A patch of greasy helix bordered by charged side chains poses a double problem for a binder: it has to cover the hydrocarbon without stranding polar groups that would rather stay in water. That is the situation on this MurR/RpiR family transcriptional regulator from Mammaliicoccus sciuri, approached here with a 74-residue minibinder. The structures and binding effects that follow are all model predictions, and experiments might show something different.

The target sequence is: IDDTVHLIDHQELDKAVAYLKEVETIKIFGLYHNLMICEDFEMRMNQIGKTVKLCALEPHFEIEKSSKHTCAIFISYSGENQSILKLLPMLKKKHIPIIGLTSIGENTVTKYADSTLRISTREKLYSKISNFTTRDSISFLMDILYACVYGTDYDKHTDYKINIAKNFDNRMTHNKMIQEN

The starting binder is: GDSRFFDLIEQAIDYFRFVRDYLRDTGFFDLNPSEILFILSELFVDRLKEAFDDFGVEFDEDFLDELLEAIFKN

This is the structural model for those sequences.
């Protein structure tokens, strides 16, 4: 059994989903290897009309130029990585809601986050070494967030996703049929 | 095959059952079972394909169809 599912607080998830529903842009902060995990989330959210930015380069500029329709996801397992911790007070100063993904317990991320979702890397003690890692925990949490945001307005998100795909396919088929040598 | 592969699959199933139940039971969603299935089916398939690739197991669409039926039907 995985620790991340057992750690999901419904009230914290409710808050995270509410923040994500209300914004046009979601900015993700964290060390580079954690941001790479979020590429599938970026793709999926784009398909339902949300913009996702993985803020690997110059994150302080990304915070400063953020609109009021922005929410932040801040990923730090320890919650104490000094190279990125200074971003938290900057986000607060800009009144950007913070969804923190971090380990169990109180840390600097939990002090700043408006909603906290927990990451676990514990392996099963008696069932041998598990392949369930920090990467898997973050990926599943991001999948949960996408599914929940999708569900907040199913008709709108389905129309966006399906109609844009159909319009692109129709344009490609039409162009191929009338293209001349 | 590999017990780590099946552990990952089992964990993925637990996560998607959690989301199914959360979407069904949380009051600000207004979703029927077909809508919940639609949202989750692509995620579940993609996650399993990654696990198949990571462990060198050939993708088996019949197995995935059976899992989808078992997990996502009400």
């Amino acid at each position: 059994i995985d620790d991340t599912v057992h750690l999901i607080d419904h009230q914290e998830l409710d808050k995270a989903v509410a923040y994500l529903k209300e914004v046009e842009t979601i900015k993700i902060f964290g060390l580079y290897h954690n941001l790479m995990i979020c590429e599938d989330f970026e793709m999926r959210m784009n398909q339902i009309g949300k913009t996702v930015k993985l803020c690997a380069l110059e994150p302080h500029f990304e915070i400063e130029k953020s609109s009021k329709h922005t929410c932040a996801i801040f990923i730090s397992y320890s919650g104490e990585n000094q190279s990125i911790l200074k971003l938290l007070p900057m986000l607060k100063k800009k009144h950007i809601p913070i969804i923190g993904l971090t380990s169990i317990g109180e840390n600097t991320v939990t002090k700043y986050a408006d909603s906290t979702l927990r990451i676990s890397t514990r392996e099963k003690l008696y069932s041998k070494i598990s392949n369930f890692t920090t990467r898997d925990s973050i990926s599943f949490l991001m999948d949960i967030l996408y599914a929940c945001v999708y569900g907040t307005d199913y008709d709108k998100h389905t129309d966006y996703k399906i109609n844009i795909a159909k319009n692109f396919d129709n344009r490609m088929t039409h162009n191929k049929m009338i293209q001349e040598n | 095959g590999d017990s780590r592969f099946f552990d990952l699959i089992e964990q993925a199933i637990d996560y998607f059952r959690f989301v199914r139940d959360y979407l069904r039971d949380t009051g600000f969603f207004d979703l029927n079972p077909s809508e919940i299935l639609f949202i989750l089916s692509e995620l579940f398939v993609d996650r399993l394909k990654e696990a198949f690739d990571d462990f060198g197991v050939e993708f088996d669409e019949d197995f995935l169809d059976e899992l989808l039926e078992a997990i996502f039907k009400n």

The binder's first helix lies along the target's Phe140, Ile144 and residues near its N-terminus. A loop passes over the target's Cys148 and Gly151, and the second helix runs from the target's Tyr154 toward its charged Arg44 and Asp143. Every mutation is made in the binder, and each variant is compared with the baseline, the best design up to that point.

What happens on changing leucine 8 to serine? Leu8 only grazes the target's Phe132 and Asp136, yet the mutation is predicted to be harmful. Ser8 makes no steady contact, and the binder's Phe28 loses touch with the target's Asp14. Even a glancing hydrophobic contact may be worth having.

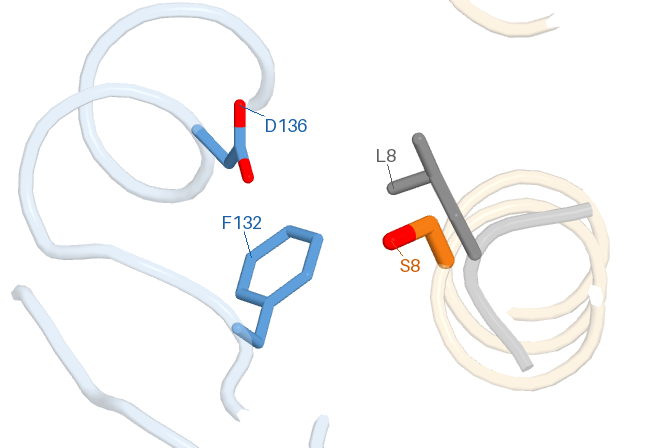
Leucine 8 to serine, with the old side chain in gray, the new one in orange and the target's Phe132 and Asp136 in blue. Only one of the repeated predictions is pictured each time, with dashes for its possible hydrogen bonds; the description keeps to bonds found in a majority of the models.

How about tyrosine 15 to histidine? Tyr15 hydrogen bonds to the target's Thr4 and packs against that residue, Val5, Phe140 and Ile144. The swap is predicted to be harmless, though it brings no gain and is not kept. His15 still rests on Thr4 and Phe140, without the hydrogen bond. A smaller polar ring seems an adequate stand-in here.

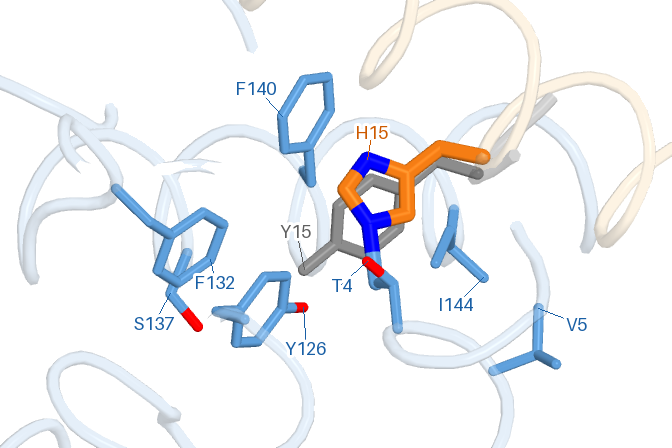
Tyrosine 15 to histidine, with target residues including Thr4, Val5, Phe140 and Ile144.

What does leucine 43 to aspartate do? Leu43, in the second helix, lies against the target's Arg44, Asp143 and Tyr146. The prediction is that this is very harmful. Asp43 forms a salt bridge with Arg44, but it also sits close to the like charge of Asp143 and leaves Tyr146, and the binder shifts. Repulsion and lost packing probably outweigh the new ion pair.

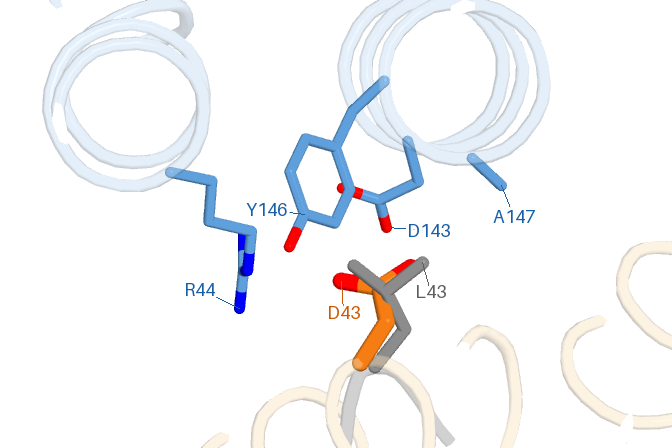
Leucine 43 to aspartate, beside the target's Arg44, Asp143, Tyr146 and Ala147.

And phenylalanine 16 to tyrosine? Phe16 makes only slight contact with the target's Asp143. Adding the hydroxyl is predicted to be helpful, and this variant becomes the baseline. Tyr16 hydrogen bonds to Asp143 and packs against both it and the target's Phe140. Tyrosine likely suits this boundary because it offers a ring to the hydrophobic neighbor and a donor to the carboxylate.

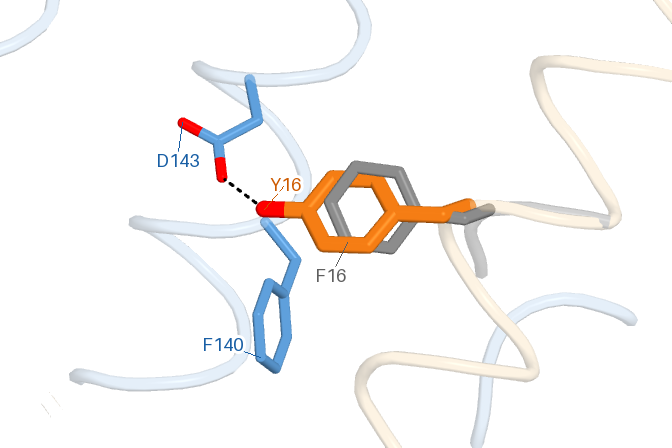
Phenylalanine 16 to tyrosine, with the target's Phe140 and Asp143.

What comes of tyrosine 15 to phenylalanine? In the new baseline, Tyr15 packs against the target's Thr4, Ile8, Phe140 and Ile144. Removing its hydroxyl is predicted to be very harmful. The binder adopts a different pose, with Phe15 against the target's Phe132 and Phe140. Since histidine is tolerated in the starting design, a polar group on the ring may help to position it, although Tyr15 shows no hydrogen bond in this baseline to support that idea.

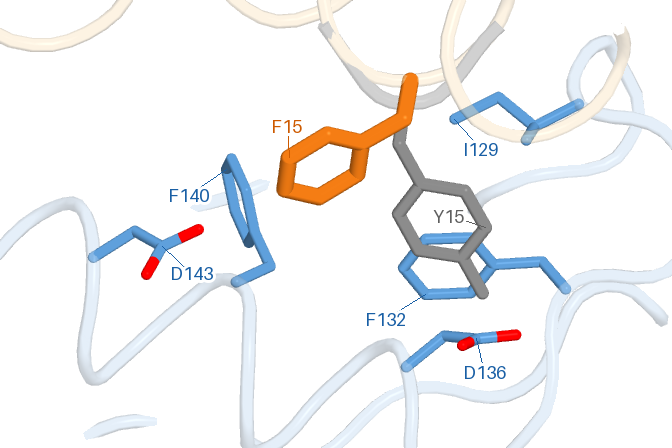
Tyrosine 15 to phenylalanine, with the old binder laid onto the new pose near the target's Phe132, Asp136 and Phe140.

How does the binder respond to aspartate 7 to glutamate together with phenylalanine 28 to arginine? Asp7 has no steady partner, while Phe28, in the loop, rests on the target's Val17. The pair is predicted to be helpful, and both mutations join Tyr16 in the baseline. Glu7 just brushes the target's Tyr126, and Arg28 packs against the target's Asp14 and forms a salt bridge with it. That bridge is a plausible explanation, but this variant cannot divide the credit.

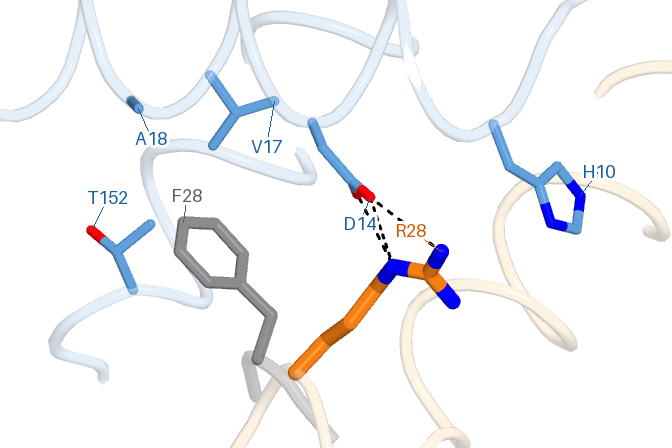
Phenylalanine 28 to arginine, near the target's His10, Asp14 and Val17.

What if two rings change, phenylalanine 29 to tyrosine and phenylalanine 55 to tyrosine? Phe29 covers the target's Cys148, Gly151 and Thr152, and Phe55 has no lasting contact. Together they are predicted to be harmful. Tyr29 keeps the same neighbors, and Tyr55 grazes the target's Phe132. Neither hydroxyl finds a hydrogen bond on the target, and the binder's Tyr16, Tyr22 and Leu23 all lose contacts, suggesting a subtly poorer fit.

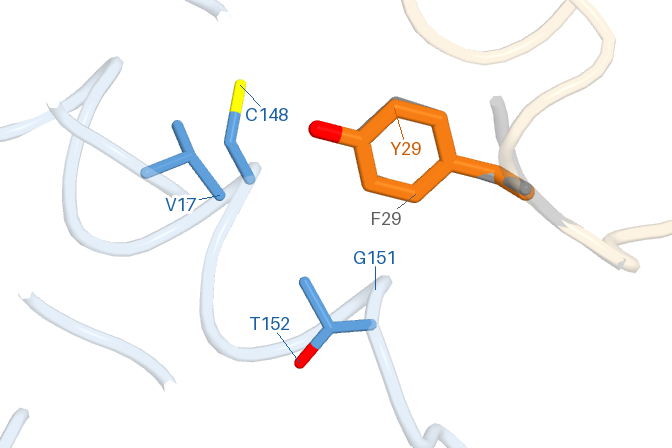
Phenylalanine 29 to tyrosine, with the target's Val17, Cys148, Gly151 and Thr152.

What about leucine 23 to valine combined with phenylalanine 29 to tyrosine? Leu23 sits on the target's Ala147 and Cys148, next to the patch under Phe29. This combination is predicted to be very harmful. Val23 hardly reaches Cys148, and Tyr29 retains Gly151 and Thr152 but loses the cysteine. The likely problem is that both mutations uncover the same hydrophobic spot.

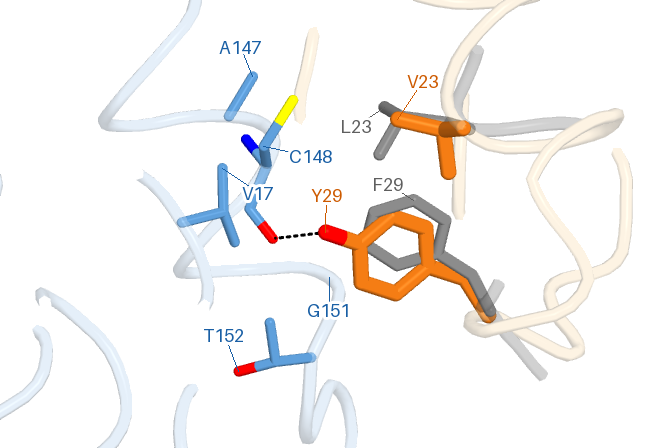
Leucine 23 to valine and phenylalanine 29 to tyrosine, around the target's Ala147, Cys148, Gly151 and Thr152.

Where do phenylalanine 18 to valine and phenylalanine 44 to leucine lead? The binder's Phe18 nestles among the target's Val5, Ile8, His10 and Leu13, whereas its Phe44 has no steady target contact. The variant is predicted to be very harmful. Val18 reaches only Ile8, and Leu44 stays out of the interface. Lost packing at position 18 is the natural suspect, though position 44 could matter to the binder's own fold.

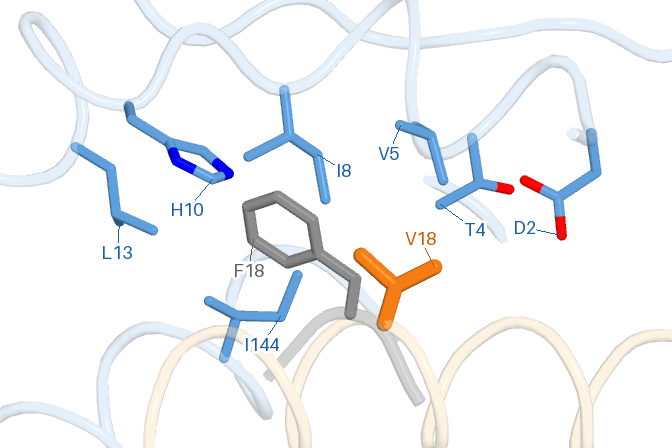
Phenylalanine 18 to valine, among target residues including Val5, Ile8, His10 and Leu13.

What is the effect of tyrosine 15 to leucine? Tyr15 now hydrogen bonds to the target's Ser137 as well as packing against Thr4, Ile8, Phe140 and Ile144. Leucine is predicted to be very harmful. It touches only Phe140, and the binder's Leu8 and Ala12 lose their hold on that same ring. Taken with histidine and phenylalanine, this suggests that the position needs both a ring and some polarity.

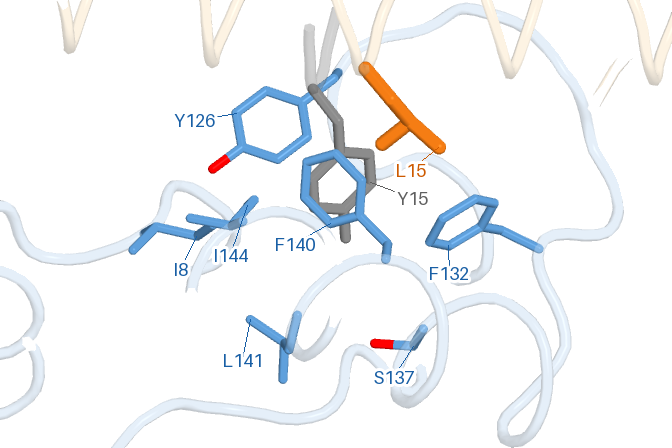
Tyrosine 15 to leucine, with target residues including Ile8, Ser137, Phe140 and Ile144.

How do leucine 8 to valine and tyrosine 22 to histidine fare? Leu8 by now packs against the target's Phe132, Asp136 and Phe140. Tyr22 lies on the target's Leu13 and Cys148 and hydrogen bonds to Asp14, including its backbone. The two together are predicted to be very harmful. Val8 only skims the two phenylalanines. His22 hydrogen bonds to the target's His10 and Asp14 and keeps Leu13, but gives up Cys148 and the backbone bond. Shorter reach may be the trouble at either position.

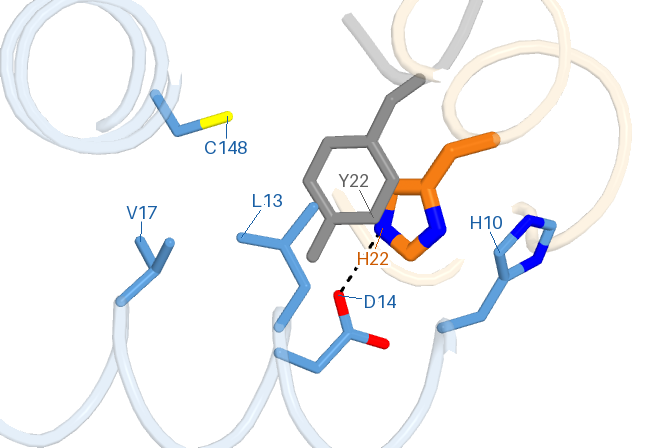
Tyrosine 22 to histidine, beside the target's His10, Leu13, Asp14 and Cys148.

What follows from two charge reversals, glutamate 7 to arginine and glutamate 35 to arginine? Glu7 brushes the target's Tyr126, and Glu35 packs against the target's Tyr154, close to the like charge of Asp155. The reversals are predicted to be very harmful. Arg7 has no steady contact, Arg35 stays on Tyr154 without pairing with Asp155, and the pose shifts. The local contacts do not explain so large a loss, and neither mutation can be singled out.

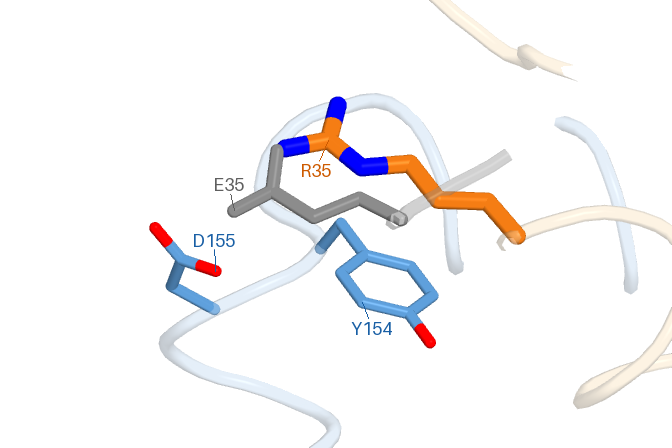
Glutamate 35 to arginine, with the target's Tyr154 and Asp155.

What does phenylalanine 29 to tyrosine do alone? Phe29 is the loop's cover for the target's Cys148, Gly151 and Thr152. By itself, the mutation is predicted to be harmful. Tyr29 touches the same residues, but the binder's Tyr15 and Tyr22 lose hydrogen bonds, perhaps because accommodating the hydroxyl nudges the interface. This could account for the result with Tyr55, and it implies that Val23 adds damage of its own.

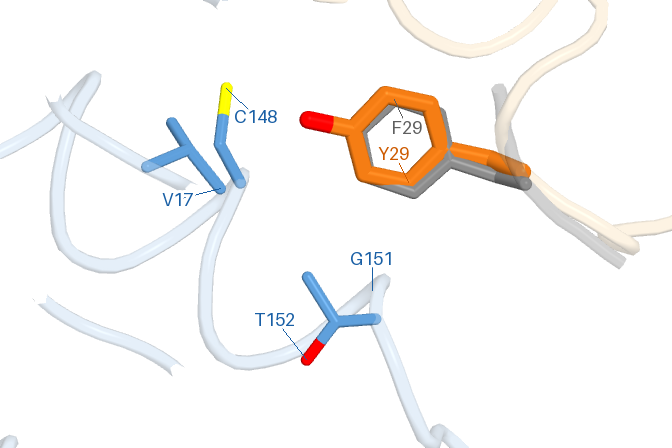
Phenylalanine 29 to tyrosine as a single mutation, with the target's Cys148, Gly151 and Thr152.

And phenylalanine 18 to valine alone? The ring of Phe18 spans the target's Val5, Ile8, His10 and Leu13. Even with the binder's Phe44 intact, the change is predicted to be very harmful. Val18 contacts only Val5, and the binder's Leu8 and Tyr15 also lose packing. Valine is hydrophobic but appears too small to fill this hollow.

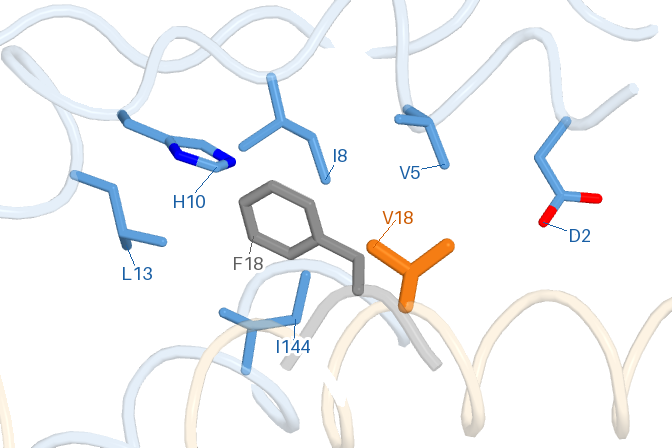
Phenylalanine 18 to valine as a single mutation, near the target's Val5, Ile8, His10 and Leu13.

What about leucine 43 to valine with arginine 47 to tyrosine? Leu43 lies against the target's Arg44, Asp143 and Tyr146, and Arg47 forms salt bridges with the target's Asp40 and Asp143. The prediction for this variant is harmful. Val43 preserves the leucine's contacts, while Tyr47 trades the salt bridges for packing on the target's Phe140. Lost charge pairing may be the cost, although valine's poor fit to helices could contribute.

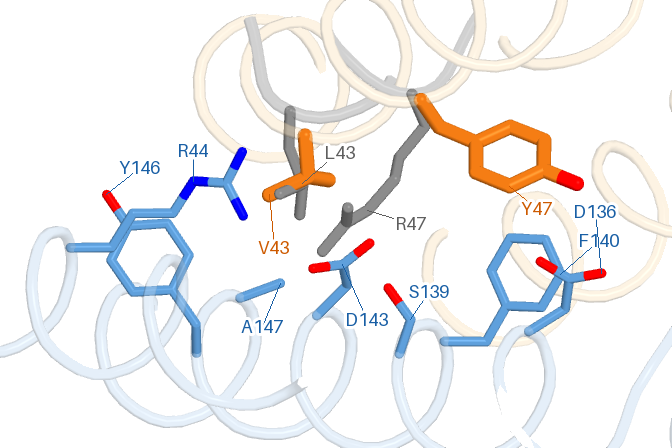
Leucine 43 to valine and arginine 47 to tyrosine, with target residues including Arg44, Phe140, Asp143 and Tyr146.

How much does leucine 40 to glycine matter? The binder's Leu40 only lightly touches the target's Ala147. Its replacement is predicted to be very harmful. Gly40 makes no steady contact, and the binder's Tyr15 and Tyr22, over in the other helix, lose hydrogen bonds. Glycine tends to destabilize helices, so the leucine probably serves mainly to hold the binder in shape.

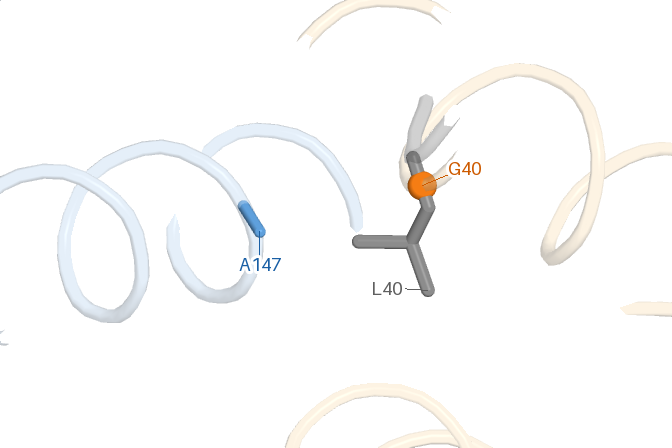
Leucine 40 to glycine, beside the target's Ala147.

What happens with arginine 28 to alanine? Arg28 packs against the target's Asp14 and forms a salt bridge with it. Trimming it is predicted to be harmful. Ala28 has no steady partner, and the binder's Tyr22 loses its bond to the backbone of that same aspartate. This supports a real role for the arginine, though it does not show how much of the earlier gain belongs to Glu7.

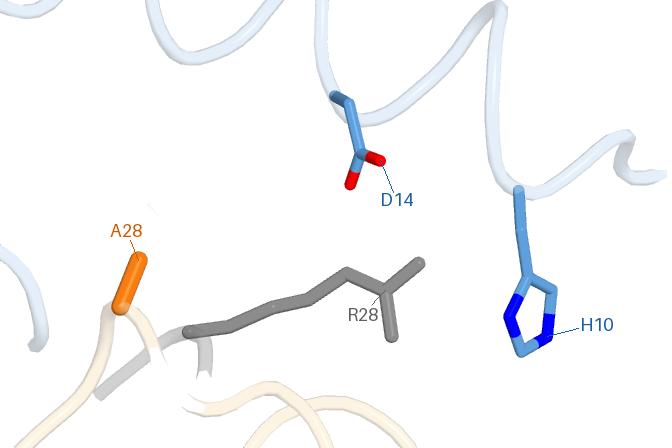
Arginine 28 to alanine, with the target's His10 and Asp14.

Does arginine 4 to aspartate make a difference? Arg4, near the start of the first helix, rests on the target's Ile129. This reversal is predicted to be harmless, with no gain, so the baseline stands. Asp4 instead packs against the target's Asn131 and hydrogen bonds to it. At this edge of the interface, one modest contact seems as good as another.

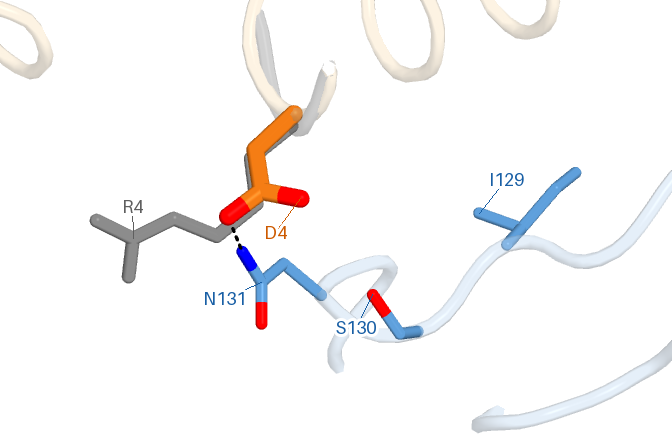
Arginine 4 to aspartate, near the target's Ile129, Ser130 and Asn131.

The best design overall carries aspartate 7 to glutamate, phenylalanine 16 to tyrosine and phenylalanine 28 to arginine. It is predicted to improve on the start, and its interface is modelled with confidence.

Its sequence is: GDSRFFELIEQAIDYYRFVRDYLRDTGRFDLNPSEILFILSELFVDRLKEAFDDFGVEFDEDFLDELLEAIFKN

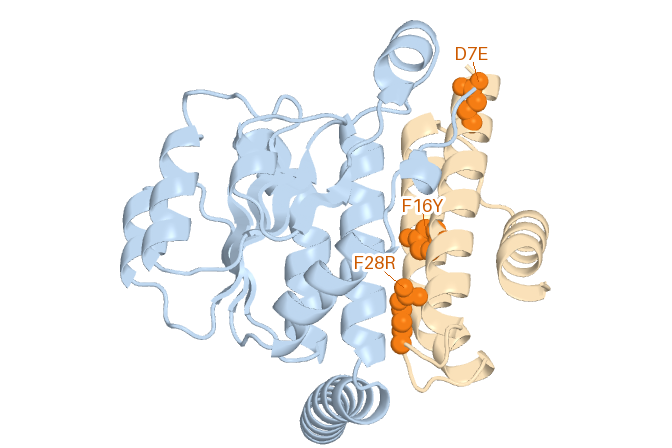
The whole final complex, with the target in pale blue, the binder in pale orange and the side chains that differ from the start as orange spheres.

For this target, the predictions favor a first helix rich in aromatic side chains, each matched to its surroundings. Binder position 18 wants a large hydrophobic ring against the target's Val5, Ile8, His10 and Leu13. Position 15 favors a polar ring, position 16 a tyrosine that reaches the target's Asp143, and position 29 a plain phenylalanine over the target's Cys148 and Gly151. Leucine is preferred at positions 8, 40 and 43. The binder's Tyr22, Leu23 and Arg47 also look worth keeping, although they are changed only alongside other residues.

Charge is favored where it meets a complementary partner, as the binder's Arg28 does at the target's Asp14, while position 4 accepts either sign. The predictions argue against shrinking the hydrophobic anchors, putting glycine at position 40, adding an unpartnered hydroxyl at position 29, or placing a carboxylate at position 43 beside the target's Asp143.